# Designing a minibinder against the Cor protein

The target was the Cor protein of Enterobacterales, with this sequence: MKMINAAAVVLVSLMASGCASNTPPLCYNEAVVMKNRVSVPVFGIRKPVSTTEYLSGGSFGYQWVERSAFTDTSACDRLPVTE

The site spanned the target's strands around Val33, Val40 and Gln63 to Glu66, the loop containing Ser59 and Phe60, and a short helical turn at Ser68 and Ala69.

The starting binder, a helical protein of 94 residues, read: SRARRRFRRWLRRQGEELVTPAGRRRVMRRVEDSPEAQRGFMEDFARAYRRPPGYRRGMPKSERKIGMYLHLWNMMVRVVRENPELARRARAAQ

In silico complex, binder last:
């Protein structure tokens, strides 16, 4: 039991230290914003009605955004829906 | 807010142009060129955004621009979906 307790303490410590950043994105879509190509991080993929939507956003929050907002969705389209 | 309501009304008045992605991009450029529209939009944007669990503070300017773009895009899509005639035209164009 002592080894299990030590491993749990180490795991908790690592999680607290290593979780200083956000959850990594699943994939990136490309969009053109003000004539610039930008890489948009995607954290979820769904198809609630007829079109695919991507959970997209950044430092101030996230929104589900339909495919037509993006100029290249090929990297994300290789992944299965997540919701 | 009065500015937010004026912006949403103005956006609805763009009408049929919102049906296509190309038309939406033109409308977005009009917002960029109008301080009054930007003011109303920014109030809407500030109210709509929420932080996901685990998000840390510190916002690069590029991420803010991305968030504003996506929010405005979603507002335009909602205008189309909430107007039966525009929604029918959008489905026919697919």
């Amino acid at each position: 039991m002592k080894m299990i307790n030590a491993a749990a303490v180490v795991l908790v410590s690592l999680m607290a230290s290593g979780c200083a950043s956000n959850t990594p994105p699943l994939c990136y879509n490309e969009a053109v914003v003000m004539k610039n190509r930008v890489s948009v991080p995607v954290f979820g993929i769904r198809k609630p009605v007829s079109t695919t939507e991507y959970l997209s956003g950044g430092s101030f929050g996230y929104q589900w955004v339909e495919r037509s907002a993006f100029t290249d969705t090929s990297a994300c389209d290789r992944l299965p829906v997540t919701e | 807010s009065r500015a937010r309501r004026r912006f949403r009304r103005w956006l609805r008045r763009q009408g049929e142009e919102l049906v296509t992605p190309a038309g939406r991009r033109r409308v977005m450029r009009r917002v960029e060129d109008s301080p009054e529209a930007q003011r109303g939009f920014m109030e809407d944007f500030a109210r709509a955004y929420r932080r996901p669990p685990g998000y840390r503070r510190g916002m690069p300017k590029s991420e803010r621009k991305i968030g504003m773009y996506l929010h405005l895009w979603n507002m335009m899509v909602r205008v189309v979906r909430e107007n039966p005639e525009l929604a029918r035209r959008a489905r026919a164009a697919q």

Its helix 4 lay along the site, flanked by helices 2 and 3 and a loop. All structures and binding verdicts here came from computed models of the interface, not from measurement. Each design made substitutions in the current lead, initially the starting binder, and was compared with it.

## The Gln63 to Ser68 stretch

With Arg56→Met and Asn74→Asp, the binder was predicted to bind less avidly. No reliable complex emerged. Binder loop residue Arg56 had touched target Ala20, while Asn74 in helix 4 had hydrogen-bonded to target Gln63 and the Trp64 backbone. Aspartate lacks the amide donor and adds negative charge near target Glu66, a plausible liability.

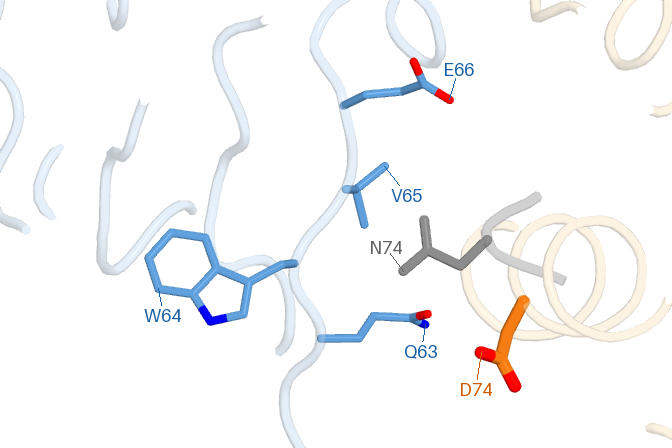
Asn74→Asp beside target Gln63, Trp64, Val65 and Glu66, with the old side chain gray, the new one orange and target residues blue. Throughout, dashed lines are the polar contacts of just the one model drawn; some don't hold up in repeat predictions, and the text doesn't count them.

Engagement by the Arg24→Gln, Phe45→Met variant waned sharply in the prediction, leaving its placement uncertain. Binder Arg24 in helix 2 had formed a salt bridge with target Glu66 and a hydrogen bond with Ser68. Neutral glutamine cannot supply that charge pair. Binder Phe45 in helix 3 had no stable target contact, though it may have supported the fold.

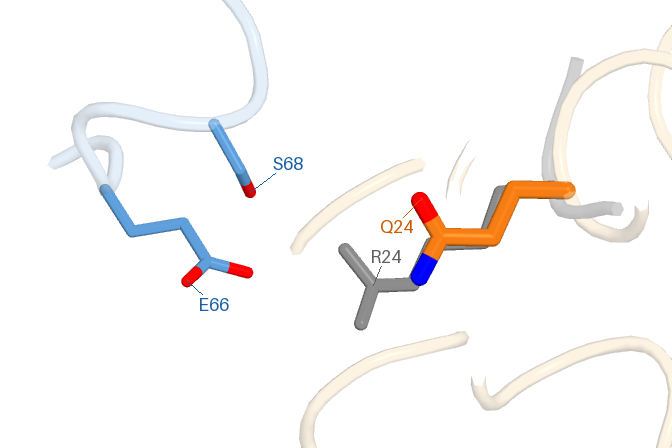
Arg24→Gln, overlaid on the earlier pose, near target Glu66 and Ser68.

## The Phe60 loop and neighboring valines

The Arg29→Glu, Pro52→Gln variant's predicted engagement intensified greatly. Binder loop residue Pro52 had rested against target Gly61, whereas glutamine reached Phe60 as well, although binder Tyr49 lost contact with target Gln63. Position 29 in helix 2 had no consistent target contact before or after. The longer, flexible glutamine may have fitted the loop better, but neither substitution was tested alone. Both were carried forward as the current lead.

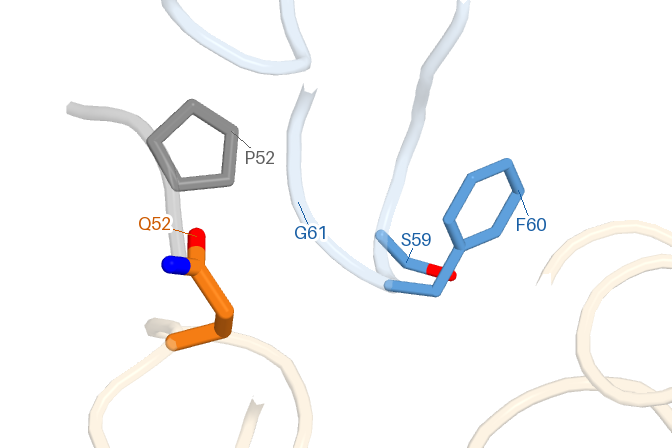
Pro52→Gln near target Ser59, Phe60 and Gly61, with the old binder overlaid on the new pose.

With Ile66→Ser and Gln94→Gly, the binder was expected to bind far less avidly. The model could not place it confidently. Binder Ile66 in helix 4 had nestled against target Val38, Val40 and Phe60, a hydrophobic patch that a small polar serine would cover poorly. The binder's terminal Gln94 had also hydrogen-bonded to target Ser50.

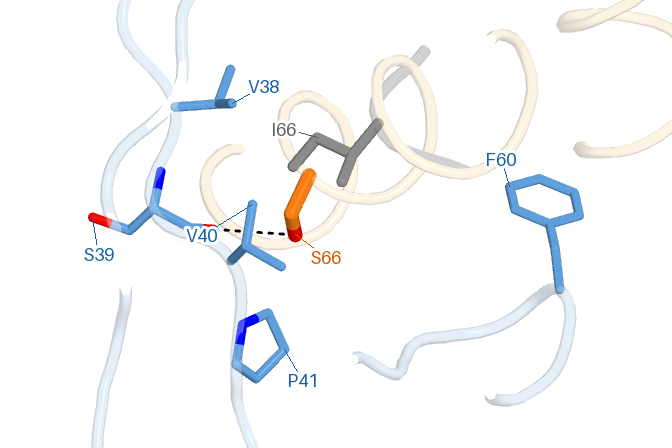
Ile66→Ser near target Val38, Val40 and Phe60.

Engagement by the Gly67→Gln, Tyr69→His variant waned in the model. In binder helix 4, His69 still met target Val33 but lost tyrosine's hydrogen bond to the Ala69 backbone, perhaps through shorter reach. Binder Gln67 only grazed the target, as glycine had. Binder Glu63 also lost its bond to target Ser59, and binder Ile66 left target Phe60.

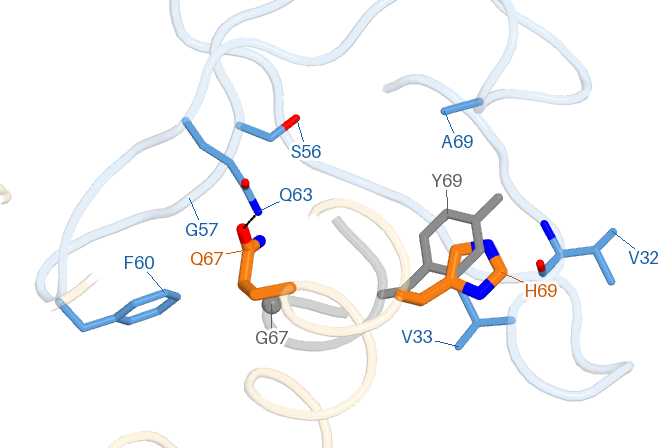
Tyr69→His and Gly67→Gln near target Val33, Phe60, Gln63 and Ala69.

The Met59→Glu, Leu70→His variant's modelled engagement faded steeply, and no dependable pose was found. Binder loop residue Met59 had lain against target Phe60, and Leu70 in helix 4 against target Phe60, Val65 and Phe70. Both replacements were more polar, which probably suited these greasy surfaces poorly.

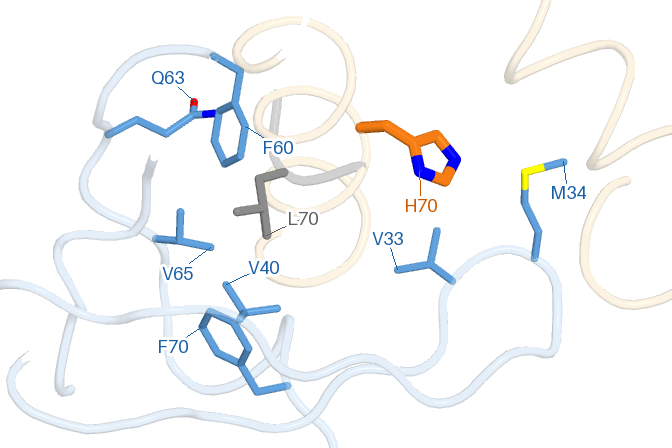
Leu70→His, overlaid on the earlier pose, near target Phe60, Val65 and Phe70.

With Tyr49→Leu and Gln52→Asp, the binder was predicted to bind much less avidly. Its position became uncertain. Binder Tyr49 in helix 3 had contacted target Phe60, and binder Gln52 both Phe60 and Gly61. A short, charged aspartate may have covered that loop badly, though leucine's share in the result was unresolved.

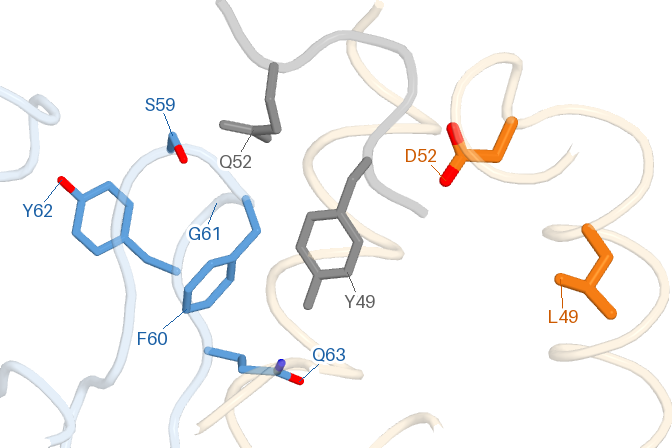
Tyr49→Leu and Gln52→Asp, overlaid on the earlier pose, near target Phe60 and Gly61.

Predicted engagement by the Glu63→Ser, Gly67→His variant dropped heavily, with no convincing complex. Binder Glu63 in helix 4 had hydrogen-bonded to target Ser59, which serine might not reach. Histidine also put a ring where binder Gly67 had skimmed target Phe60 and Gln63, possibly crowding them.

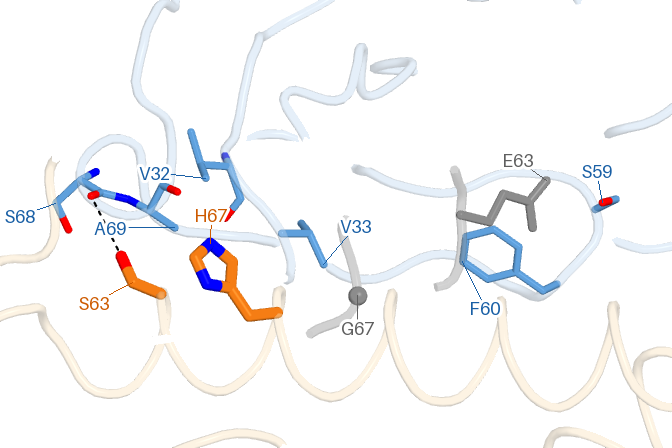
Gly67→His and Glu63→Ser, with target Val33, Ser59, Phe60 and Ala69.

The Glu32→Asp, Glu63→Arg variant's engagement was expected to fade markedly. Its placement was again uncertain. Binder Glu32 in helix 2 had only brushed target Met34, and aspartate kept its charge. The more drastic change was at binder position 63, where a long, positive donor replaced the carboxylate that had bonded to target Ser59.

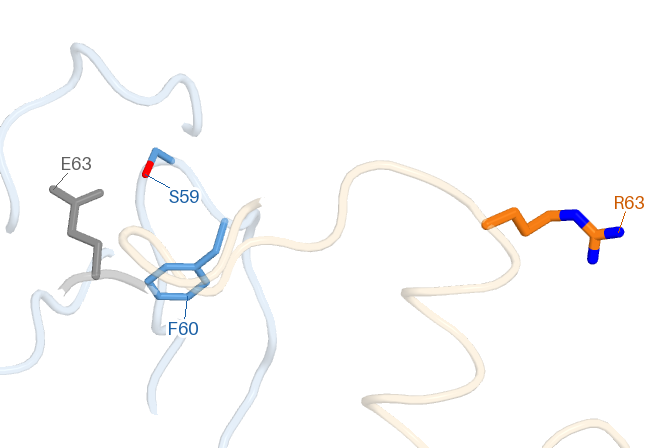
Glu63→Arg, overlaid on the earlier pose, near target Ser59 and Phe60.

## Helix 4 and the adjoining loop

With Gln52→His and Leu70→His, the binder was predicted to bind far less avidly. Binder His52 kept glutamine's contacts and added a hydrogen bond to the target Phe60 backbone, and new backbone bonds to target Gln63 appeared. However, binder His70 retained only target Val65 and Phe70, and both it and binder Ile66 lost Phe60. The added hydrogen bonds apparently could not offset poorer hydrophobic packing.

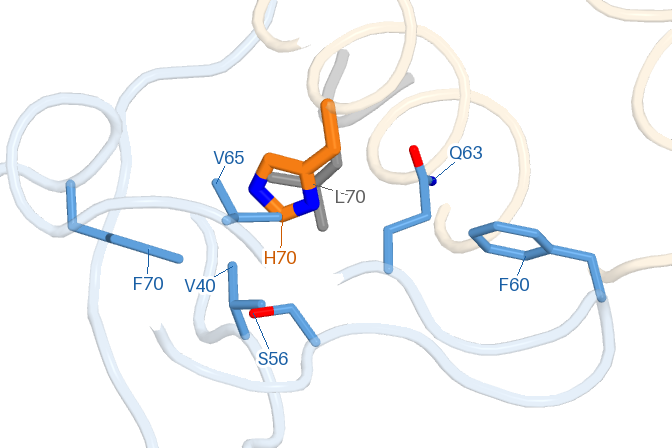
Leu70→His among target Val40, Phe60, Val65 and Phe70.

Engagement by the Glu63→Lys, Arg81→Val variant was computed to wane severely, and the pose was unreliable. Lysine reversed the charge facing target Ser59. Valine removed the salt bridges from binder Arg81, farther along helix 4, to target Glu53 and Glu66. Either change could have been costly.

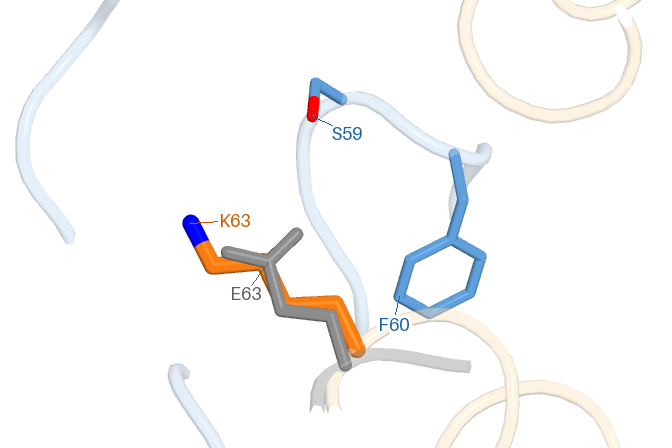
Glu63→Lys beside target Ser59 and Phe60.

The Tyr49→Gln, Glu63→Asp variant's predicted engagement intensified. Binder Asp63 preserved the hydrogen bond to target Ser59 and also settled against Phe60, which binder Gln49 now merely grazed. Binder Arg56 gained a backbone-to-backbone bond with target Ser59, and binder Trp73 bonded to target Ser68. The shorter acid may have drawn the loops closer, though its effect was not isolated. This design became the current lead, keeping both substitutions.

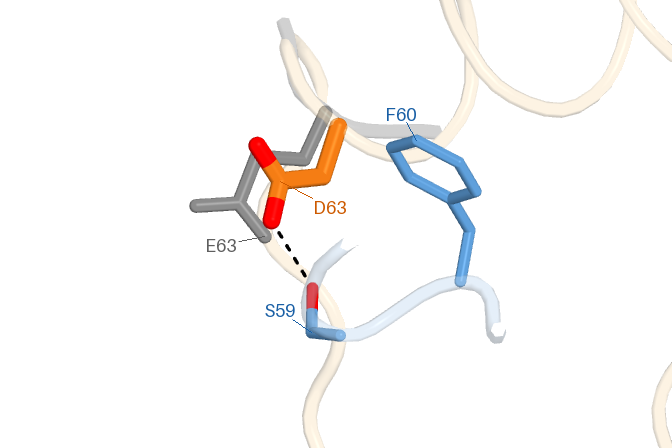
Glu63→Asp beside target Ser59 and Phe60.

With Gln52→Thr and Tyr69→Leu, the binder was expected to bind much less avidly. Binder Leu69 kept target Val33 but lost tyrosine's packing and backbone hydrogen bond at target Ala69. Binder Thr52 met target Phe60 instead of Gly61. The pose shifted, separating binder Leu70 from target Phe70 and binder Arg24 from target Ser68. Tyrosine's long, hydroxyl-tipped ring may have helped fix the orientation.

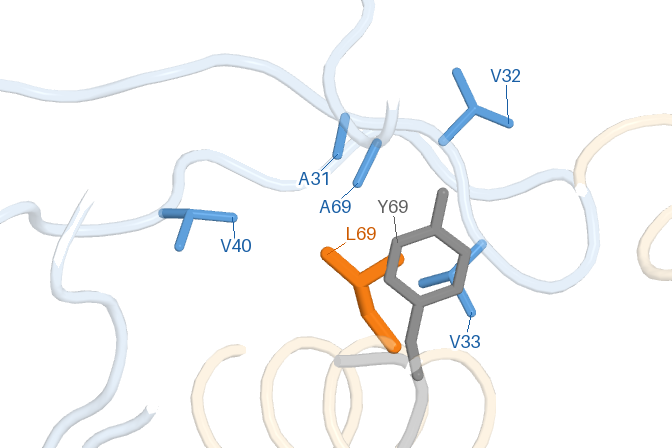
Tyr69→Leu near target Val33, Val40 and Ala69.

Modelled engagement by the Pro60→His, Val77→Asn variant fell sharply. Binder loop position 60 only skimmed target Ser59 with either side chain. In helix 4, Asn77 traded valine's packing against target Glu66 for a hydrogen bond. Meanwhile binder Arg24, Asn74 and Arg81 lost their links to target Ser68, Gln63 and Glu53, respectively. The new polar partner may have disturbed this network, or losing proline may have loosened the loop.

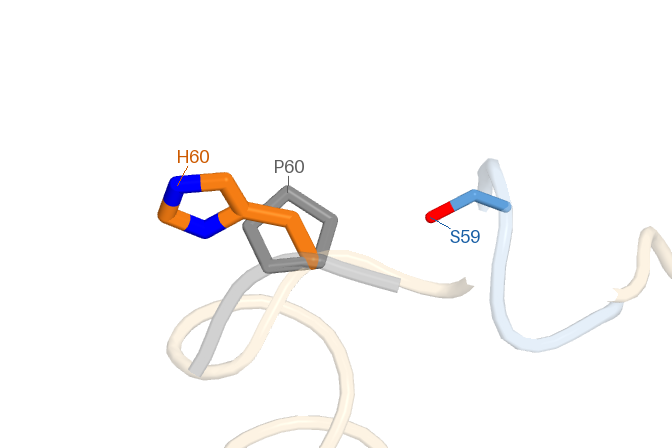
Pro60→His beside target Ser59.

## The Ser68 turn and the surroundings of Ser59

The Arg24→Ala, Arg25→Met variant's computed engagement faded drastically, with no trustworthy pose. Binder Arg24 had engaged target Glu66 and Ser68, and binder Arg25 had bonded to the Ser68 backbone. Neither replacement offers positive charge or a side-chain donor, so helix 2 probably lost its polar anchor.

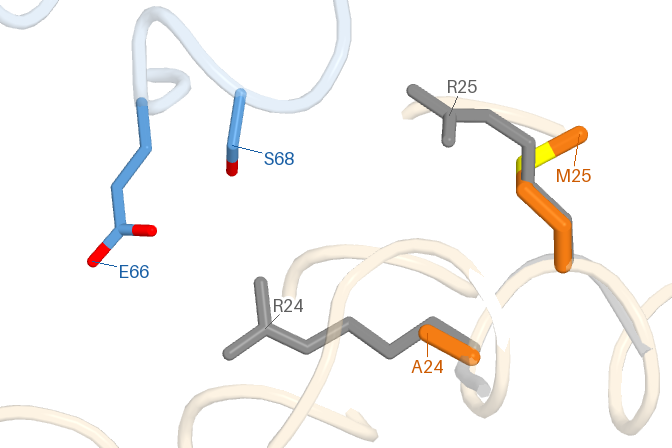
Arg24→Ala and Arg25→Met, overlaid on the earlier pose, near target Glu66 and Ser68.

With Asp63→Gly and Gly67→Ala, the binder was predicted to bind less avidly. Binder Ala67 pressed against target Phe60 and made a backbone bond to Gln63. Binder Gly63, however, lost the bond to target Ser59 and hardly reached Phe60. Binder Arg56 lost its backbone link to target Ser59, and binder Leu70 left target Phe60, suggesting a less well seated loop.

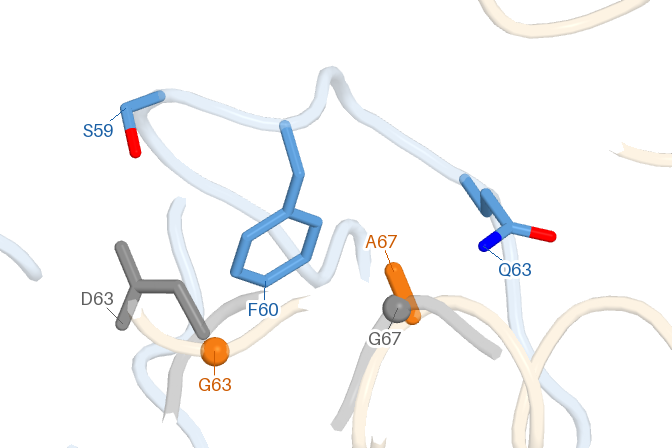
Asp63→Gly and Gly67→Ala near target Ser59, Phe60 and Gln63.

Engagement by the Gln49→Arg, Leu70→Asp variant was predicted to wane greatly, and no confident placement remained. Binder Gln49 had scarcely touched the target, whereas binder Leu70 had sat among target Phe60, Val65 and Phe70. Burying a carboxylate there seemed the likelier cause.

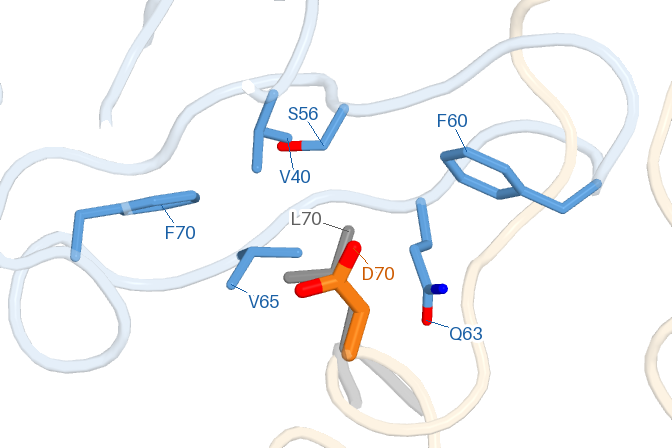
Leu70→Asp, overlaid on the earlier pose, near target Phe60, Val65 and Phe70.

The Gly54→Lys, Asp63→Leu variant's engagement was expected to fade steeply. Binder Leu63 still contacted target Phe60 but could not hydrogen-bond to Ser59, and binder Arg56 lost its backbone link there too. Lys54 in the binder's loop gave up glycine's light contact around target Gly58 to Tyr62. Hydrophobic contact at position 63 seemingly could not replace the polar bond, although lysine may also have altered the loop.

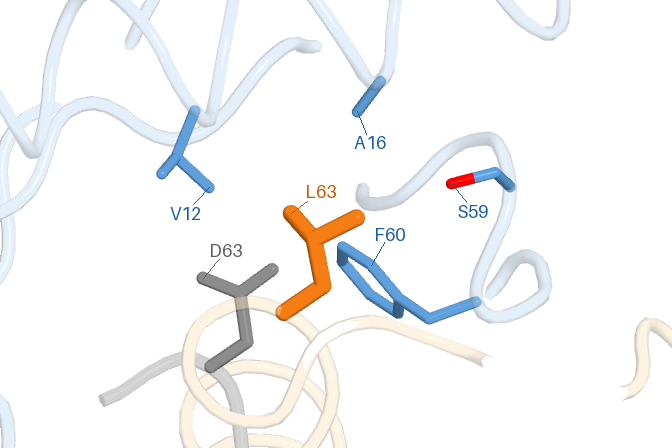
Asp63→Leu, with target Ser59 and Phe60.

## The interface as a whole

The best design combined Arg29→Glu, Tyr49→Gln, Pro52→Gln and Glu63→Asp. It was predicted to bind far better than the starting binder, with a confidently modelled interface.

Its sequence was: SRARRRFRRWLRRQGEELVTPAGRRRVMERVEDSPEAQRGFMEDFARAQRRQPGYRRGMPKSDRKIGMYLHLWNMMVRVVRENPELARRARAAQ

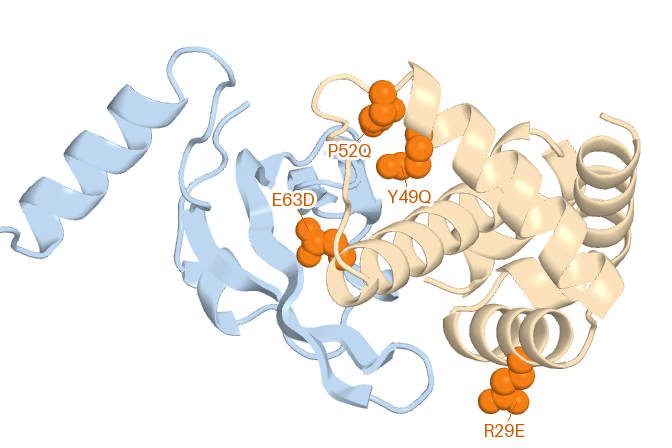
The final complex, with the target pale blue, the binder pale orange and side chains that differ from the start as orange spheres.

Because substitutions came in pairs, individual preferences remained inferences. The predictions favored a hydrophobic center on binder helix 4: Ile66 against target Val38, Val40 and Phe60, and Leu70 against target Phe60, Val65 and Phe70. Tyrosine at binder position 69 bridged target Val33 and Ala69, with binder Trp73 nearby on target Ser68 and Ala69.

At the target's Ser59 to Gly61 loop, they favored an acid at binder position 63, aspartate in the best design, alongside Gln52, Met59 and Gly67. The aromatic ring at binder position 49 was dispensable in that setting. On the polar side, they favored binder Arg24 and Arg81 facing target Glu66 and Glu53, Arg25 at the target Ser68 backbone, Asn74 at target Gln63 and Trp64, and Val77 against target Glu66.

The predictions argued against polar or charged side chains at binder positions 66 and 70, nonacidic residues at 63, added bulk at 67, shorter replacements for Tyr69, and removal of the arginines facing the target's glutamates.